# Antibody variants against Bartonella inositol monophosphatase

The target is inositol monophosphatase from Bartonella, possibly a single domain of it: MTETNEKKQYLHLVFGGELKNLKSNQFKNPDDLDVVGIFSSYQSAKEAWQAKAQSSVDNALQRYYIVDLHQFLDTETGDAE

The starting binder is an antibody Fv: VH: QVQLQESGPGLVKPSETLSLTCTVSGFSISRGYWHWVRQAPGKGLEWLGVILGGGNSDYNTPFTSRLTISVDTSKNQFSLKLSSVTAADTAVYYCARGLQGALEHWGQGTLVTVSS VL: EIVLTQSPDFQSVTPKEKVTITCRASQSVSPFLHWYQQKPDQSPKLLIKHATELESGIPSRFSGSGSGTDFTLTINSLEAEDAATYYCQQSMNRPDTFGQGTKLEIK

In silico complex, binder last:
């Protein structure tokens, strides 16, 4: 049984890069993505994402994302493989 | 400040091509995302496609064989052509400007009726 | 393609009450979830962008919340002019998709 007073750790990755084109949703240079950071709150991730989205407004193919890493850290959801 | 206005014929015969133009003022079309969205009478919103000022585009899957979205930066306009129309293509057609994924500015919409 | 399911489809509400409309996505769309209001014979109007950001000129009684797959539009004190159809939209993955809509009527 997990500690009843411990909060689950939520991690949010913010990253982005330039898309090849709109059709593929593939990055032009996937080995050269801009990894902004991993944040322990959604609010801080959202603020970082917003700053990058605003700074890249002049490049329509530049796109940033927030990815929830919580499931990666949640060992209680591991089903039999 | 940014304004979008659809124009084109309101009546199109079956099997012909629906053609609409969106005129943009207050912002250069060479930058940003330019969308077409439609709404059949009494129905919900359906995204048709998007184009960038440089001509890069993407279309909703059912329309890839019939739809062309194009841009004319010298006139600050983008357009829609939908070929081989049927009664199912009767709808109000909207042009819209996207910013960071949100459709912030919309045209007033134009009803296109497909009828013999 | 990402499916957005709104709830309820229809709601008849009393003025000054709180209204909650939900949008559930078939996969995570954060922060690319947006809310629109459409009155009869009018274009849609952006209310909330990126799940929580109130668009300029929209009354503060409107708010958005949620992340991941579950999102909520709240009208904290309903007014008569809020009778409209409300749509959520995702722009995480193309094609962009809309929820089926929620129609609000005033009792």
């Amino acid at each position: 049984m997990t500690e009843t007073n411990e909060k689950k750790q939520y991690l949010h990755l913010v990253f982005g890069g330039e898309l090849k084109n709109l059709k593929s949703n593939q990055f032009k240079n996937p080995d050269d993505l801009d990894v902004v950071g991993i944040f322990s709150s959604y609010q801080s991730a959202k603020e970082a994402w917003q700053a990058k989205a605003q700074s890249s407004v002049d490049n329509a193919l530049q796109r940033y994302y927030i990815v929830d890493l919580h499931q990666f850290l949640d060992t209680e959801t591991g089903d039999a493989e | 400040q940014v304004q979008l206005q659809e124009s084109g014929p309101g009546l199109v015969k079956p099997s012909e091509t629906l053609s609409l133009t969106c005129t943009v003022s207050g912002f250069s079309i060479s930058r940003g995302y330019w969308h077409w969205v439609r709404q059949a009478p009494g129905k919900g919103l359906e995204w048709l496609g998007v184009i960038l000022g440089g001509g890069n585009s993407d279309y909703n899957t059912p329309f890839t064989s019939r739809l062309t979205i194009s841009v004319d930066t010298s006139k600050n306009q983008f357009s829609l052509k939908l070929s081989s129309v049927t009664a199912a293509d009767t709808a109000v057609y909207y042009c819209a400007r996207g910013l960071q994924g949100a459709l912030e500015h919309w045209g007033q919409g134009t009803l296109v009726t497909v009828s013999s | 393609e990402i499916v957005l399911t709104q709830s309820p489809d229809f709601q008849s509400v009393t003025p000054k009450e709180k209204v909650t409309i939900t949008c559930r996505a078939s996969q995570s769309v954060s922060p690319f979830l947006h809310w629109y209001q459409q009155k009869p014979d009018q274009s849609p109007k952006l209310l909330i962008k990126h799940a929580t950001e109130l668009e300029s000129g929209i009354p503060s009684r409107f708010s958005g919340s949620g992340s991941g797959t579950d999102f909520t539009l709240t009208i904290n004190s309903l007014e008569a002019e809020d009778a409209a159809t409300y749509y959520c939209q995702q722009s995480m993955n193309r094609p962009d998709t809309f929820g089926q809509g929620t129609k609000l009527e005033i009792k």

Binder residues are marked HC (heavy chain) or LC (light chain), and unmarked residues belong to the target. Numbering is sequential along each chain rather than by an antibody scheme. Every structure and binding effect described here is computed, not measured.

The site includes a helical stretch bearing Tyr42, Lys46 and Trp49, a strand bearing Arg63 and Tyr65, and loops around Leu22 and Ala60. At the start, the LC mainly covers the helix and strand, and the HC mainly covers the loops. Each variant is made from, and compared with, the best design so far, called the incumbent.

1. It would seem that HC Q100K leaves predicted affinity lower. HC Gln100, in CDR-H3, rests against Ala53 and hydrogen-bonds to its backbone. With the longer, positively charged lysine, the complex cannot be modelled reliably, so the cause is unclear. The starting design remains the incumbent.

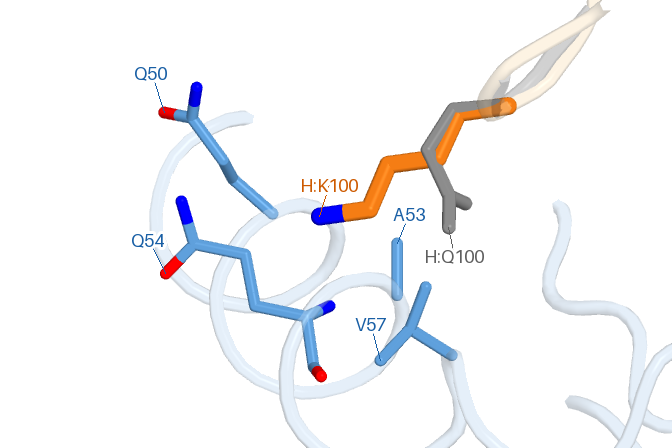
HC Q100K, overlaid on the earlier pose near Ala53 and Val57, with the old side chain gray, the new one orange and target residues blue. The close-ups each come from a single predicted structure, whose polar contacts are dashed; the text goes by what most predictions agree on, which may be fewer bonds.

2. In the presence of HC N56D, modelled binding appears enhanced. Asparagine and aspartate at this CDR-H2 position both touch Asn21 and hydrogen-bond to the Leu22 backbone, but aspartate also packs against Leu22. It adds negative charge with little change of shape, which may suit a loop carrying Lys23. This variant becomes the incumbent.

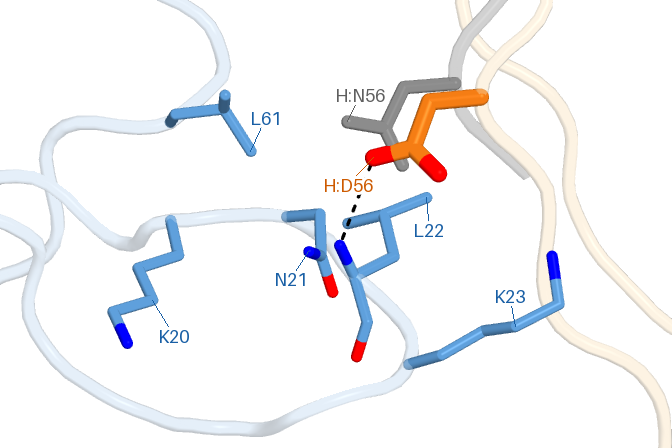
HC N56D beside target Asn21, Leu22 and Lys23.

3. With HC L99F and LC T52I, predicted engagement likely fades sharply. In the incumbent, HC Leu99 contacts Val57 and LC Thr52 hydrogen-bonds to Lys46. The variant has no dependable placement. Phenylalanine may crowd its surroundings, and isoleucine lacks threonine's hydroxyl, but their effects cannot be separated. Neither is kept.

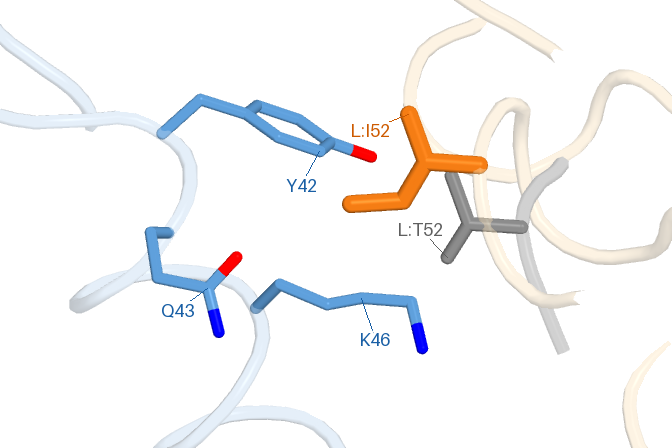
LC T52I with target Tyr42, Gln43 and Lys46.

4. It would seem that HC L52F with LC E53S leaves computed affinity far lower. HC Leu52 nestles among Leu22, Ala60 and Leu61, while LC Glu53 hydrogen-bonds to Gln50. A rigid ring might fit that hydrophobic patch poorly, and serine might fall short of Gln50, though the new structure is too uncertain to tell. The incumbent stands.

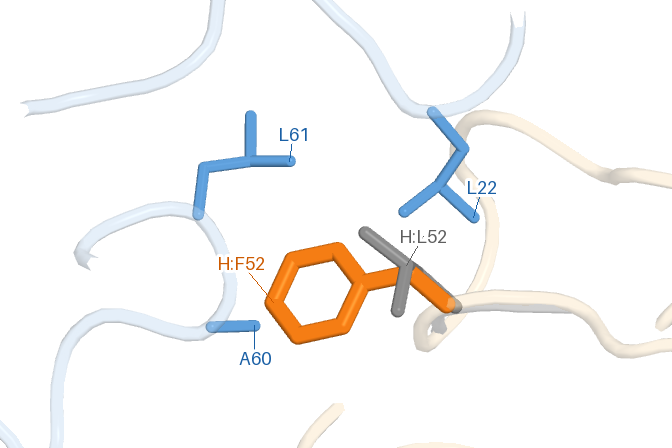
HC L52F, overlaid on the earlier pose among target Leu22, Ala60 and Leu61.

5. In the presence of HC Q100K and LC T52D, predicted binding appears greatly enhanced. HC Lys100 gives up Ala53, lies against Val57, and hydrogen-bonds to the Ser56 side chain and the backbones of Ser56 and Gln62. LC Asp52 turns a hydrogen bond with Lys46 into a salt bridge. Elsewhere, LC Glu53 gains packing against Gln50, and HC Arg31 loses its salt bridge to target Asp58. Since HC Q100K alone fares worse in the starting design, the lysine may depend on its background, or LC T52D may supply the gain. No variant settles this, and both mutations are carried forward.

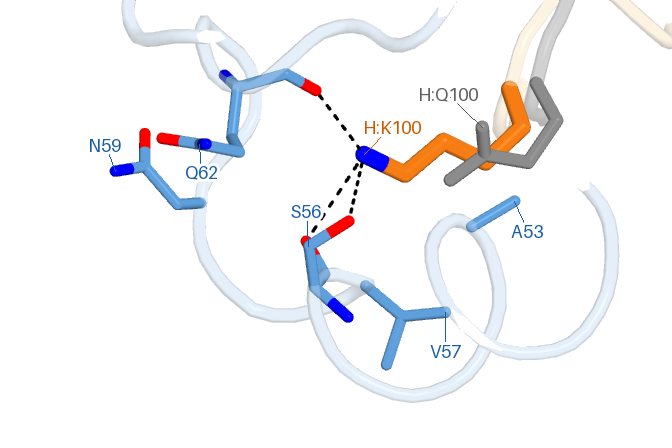
HC Q100K with target Ala53, Ser56, Val57 and Gln62.

6. The LC R94Y variant's modelled engagement likely fades steeply. LC Arg94, in CDR-L3, touches Leu22 and hydrogen-bonds to its backbone, while tyrosine retains only the packing. Losing that bond plausibly outweighs any relief from removing a positive charge near Arg63. The arginine stays.

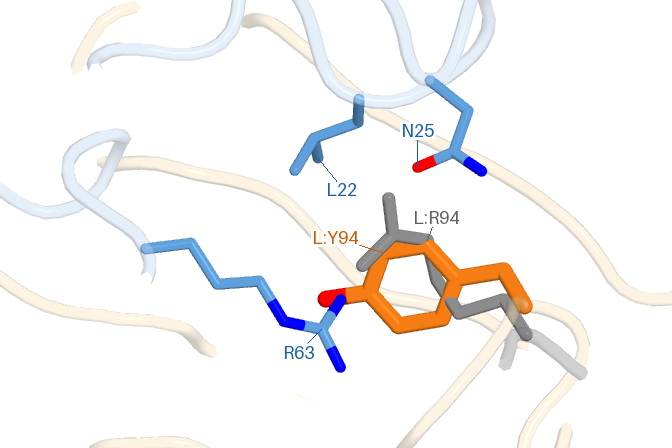
LC R94Y near target Leu22, Asn25 and Arg63.

7. HC K100E with LC S30G would seem to leave predicted affinity much lower. No trustworthy structure emerges, but glutamate cannot donate the hydrogen bonds that HC Lys100 offers around Ser56 and Gln62. Glycine also strips the side chain from LC Ser30, which meets Tyr42. Either could contribute, and both are dropped.

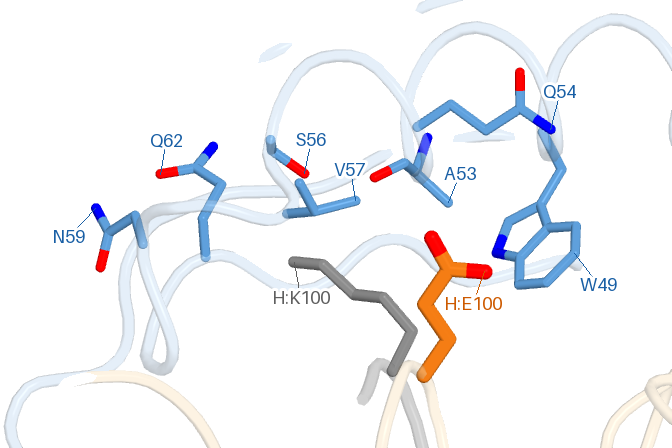
HC K100E with target Ser56, Val57, Asn59 and Gln62.

8. In the presence of HC Y59G and LC R94E, computed binding appears diminished. LC Glu94 loses the backbone hydrogen bond and only grazes Leu22, although HC Leu99 gains contact with Val57. Neither residue at HC position 59 steadily touches the target, so any effect there is probably indirect. The lost bond echoes variant 6, without being isolated here. The incumbent is unchanged.

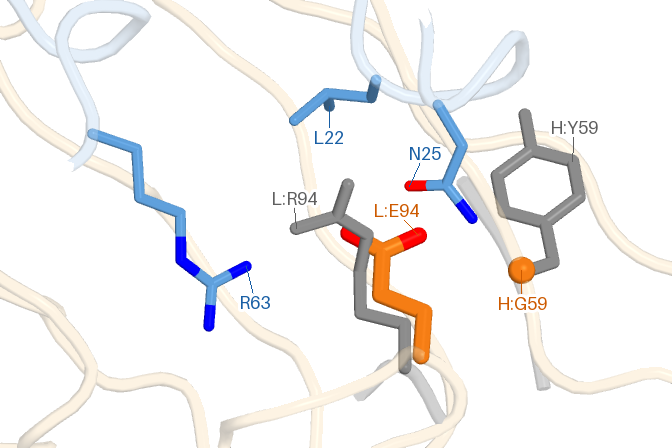
LC R94E and HC Y59G with target Leu22, Asn25 and Arg63.

9. With HC D58Y and HC L99I, predicted engagement likely falls a long way. HC Tyr58 lies against Leu22 and Lys23 but forfeits aspartate's salt bridge to Lys23. At HC position 99, both side chains merely brush Val57. The lost charge, the added bulk or isoleucine's branching could each matter. Neither mutation is retained.

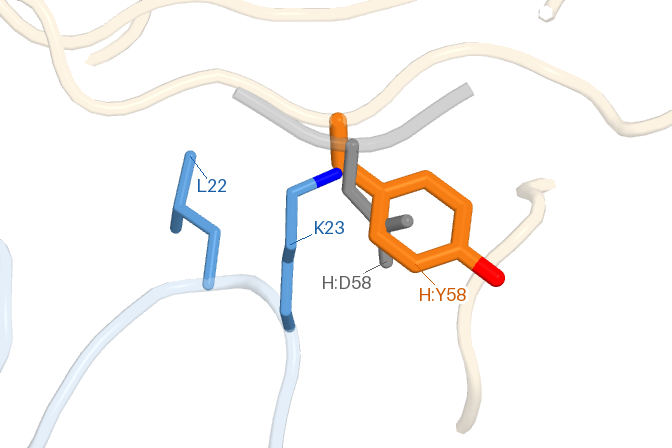
HC D58Y beside target Leu22 and Lys23.

10. It would seem that HC D58A leaves modelled affinity about where it was. Alanine touches Leu22 and Lys23 without the salt bridge, and LC Arg94 loses its Leu22 packing. However, HC Asp56 now pairs with Lys23, perhaps compensating. Losing the HC Asp58 bridge therefore seems insufficient to explain variant 9. The incumbent keeps aspartate.

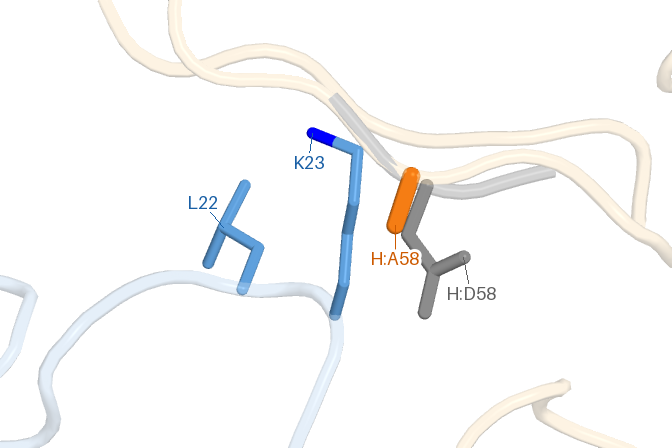
HC D58A beside target Leu22 and Lys23.

11. In the presence of LC M92L, predicted binding appears essentially unaffected. Both hydrophobic side chains rest on Tyr65, and the backbone hydrogen bond with Arg63 persists, as might be expected of a conservative swap. HC Arg31 regains its bridge to target Asp58 without evident benefit. Methionine stays.

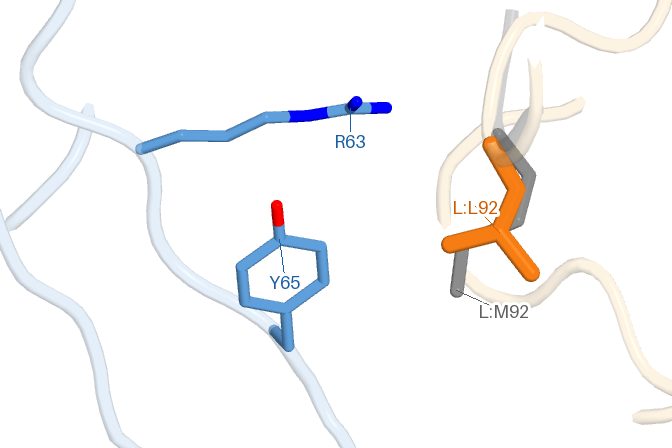
LC M92L with target Arg63 and Tyr65.

12. The HC D56N variant's computed engagement likely fades. Asparagine preserves the packing against Asn21 and Leu22 and the bond to the Leu22 backbone, so these contacts do not explain the decline. Together with variant 2, this reversal suggests that the negative charge itself helps. Aspartate is retained.

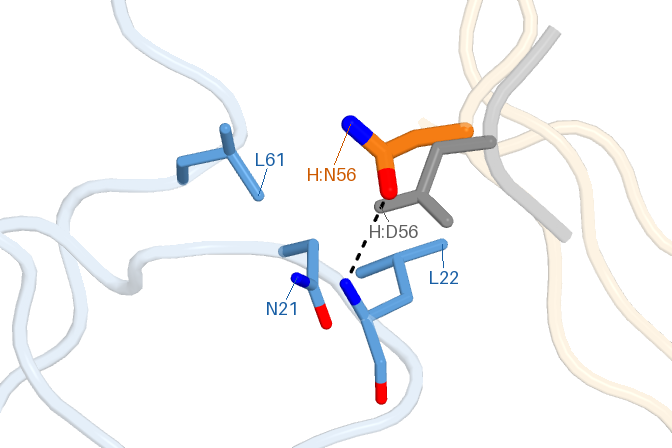
HC D56N near target Asn21, Leu22 and Leu61.

13. HC L52G with HC D56Y would seem to leave predicted affinity far lower. Glycine removes the side chain that meets Leu22 and Leu61, while tyrosine puts a large neutral ring where aspartate meets Asn21 and Leu22. Both could loosen CDR-H2's hold, but the variant cannot be placed with confidence. The incumbent stands.

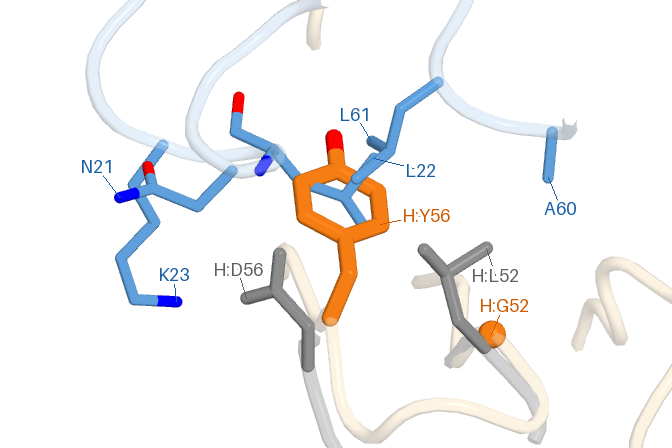
HC D56Y and HC L52G, overlaid on the earlier pose near target Asn21, Leu22 and Leu61.

14. In the presence of LC F32L, modelled binding appears little changed. Phenylalanine contacts Trp49 and Arg63, whereas leucine reaches only Trp49. LC Ser91 also loses its backbone hydrogen bond with Arg63. Hydrophobic contact with Trp49 may be enough at this position. The mutation is not adopted.

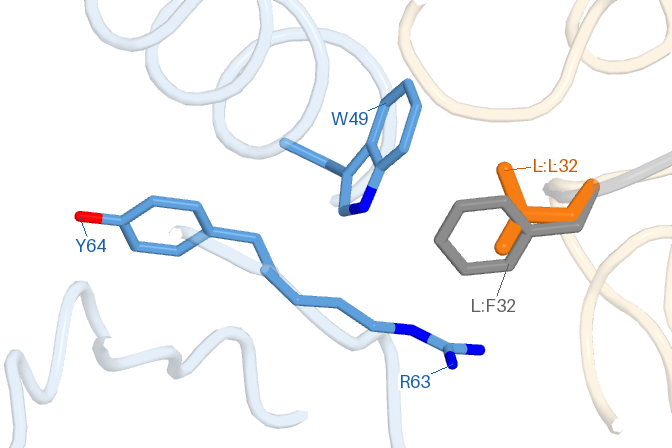
LC F32L with target Trp49, Arg63 and Tyr64.

15. The HC G101D variant's predicted engagement likely intensifies. Glycine makes no lasting target contact, but aspartate forms a salt bridge with Arg63, possibly easing that residue's repulsion with LC Arg94. HC Arg31 also recovers its bridge to target Asp58, and HC Leu99 settles against Val57. This variant becomes the incumbent.

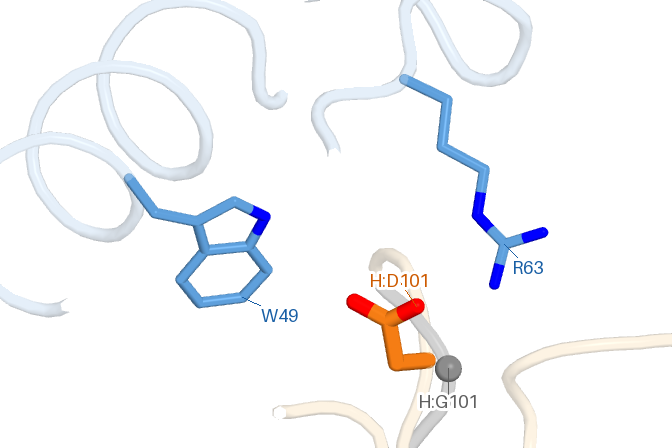
HC G101D with target Trp49 and Arg63.

16. It would seem that LC S30I leaves computed affinity roughly where it was. Isoleucine touches Tyr42 as serine does, while the framework residue LC Ser67 loses contact with that ring. The larger hydrophobic side chain apparently brings no net advantage, and serine stays.

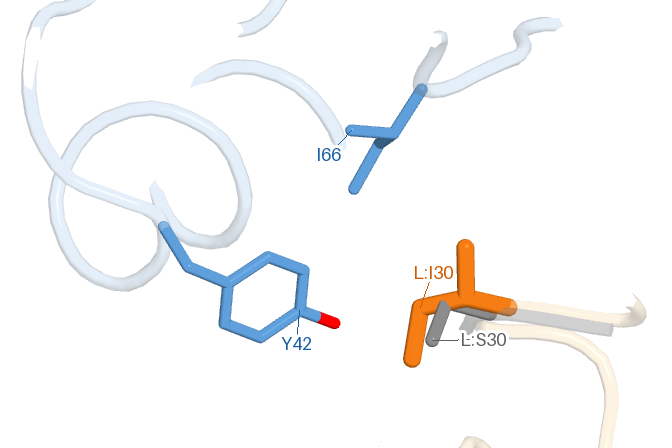
LC S30I near target Tyr42 and Ile66.

The best design overall is variant 15, carrying HC N56D, HC Q100K, HC G101D and LC T52D. It is predicted to bind far better than the start, with a confidently modelled interface.

Its sequence is: VH: QVQLQESGPGLVKPSETLSLTCTVSGFSISRGYWHWVRQAPGKGLEWLGVILGGGDSDYNTPFTSRLTISVDTSKNQFSLKLSSVTAADTAVYYCARGLKDALEHWGQGTLVTVSS VL: EIVLTQSPDFQSVTPKEKVTITCRASQSVSPFLHWYQQKPDQSPKLLIKHADELESGIPSRFSGSGSGTDFTLTINSLEAEDAATYYCQQSMNRPDTFGQGTKLEIK

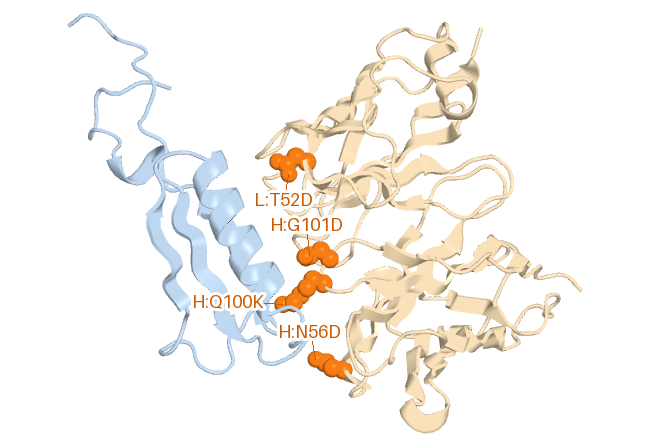
The whole final complex, with the target pale blue, the binder pale orange and side chains that differ from the start as orange spheres.

For this target, the predictions favor acidic side chains near its basic ones: HC Asp101 at Arg63, HC Asp56 beside the Lys23 loop, and LC Asp52 and LC Glu53 at Lys46. The first two have support from single mutations. LC Asp52 is favored as a pair with HC Lys100, which in the final model hydrogen-bonds to the backbones of Ser56, Asn59 and Gln62. Charge matching has limits, however: LC Arg94 is preferred despite nearby Arg63, probably because it bonds to the Leu22 backbone.

The modelled hydrophobic contacts center on HC Tyr33 and HC Leu52 against Leu22 and Ala60, and on LC Pro31 and LC Phe32 against Trp49. LC S30I, LC F32L, LC M92L and HC D58A are each tolerated.

The predictions disfavor asparagine at HC position 56 and tyrosine at LC position 94. Less certainly, because the evidence comes from paired mutations, they also argue against greatly resizing HC Leu52, placing aromatic rings at HC positions 56, 58 or 99, making HC position 100 acidic, or making LC position 52 hydrophobic beside Lys46.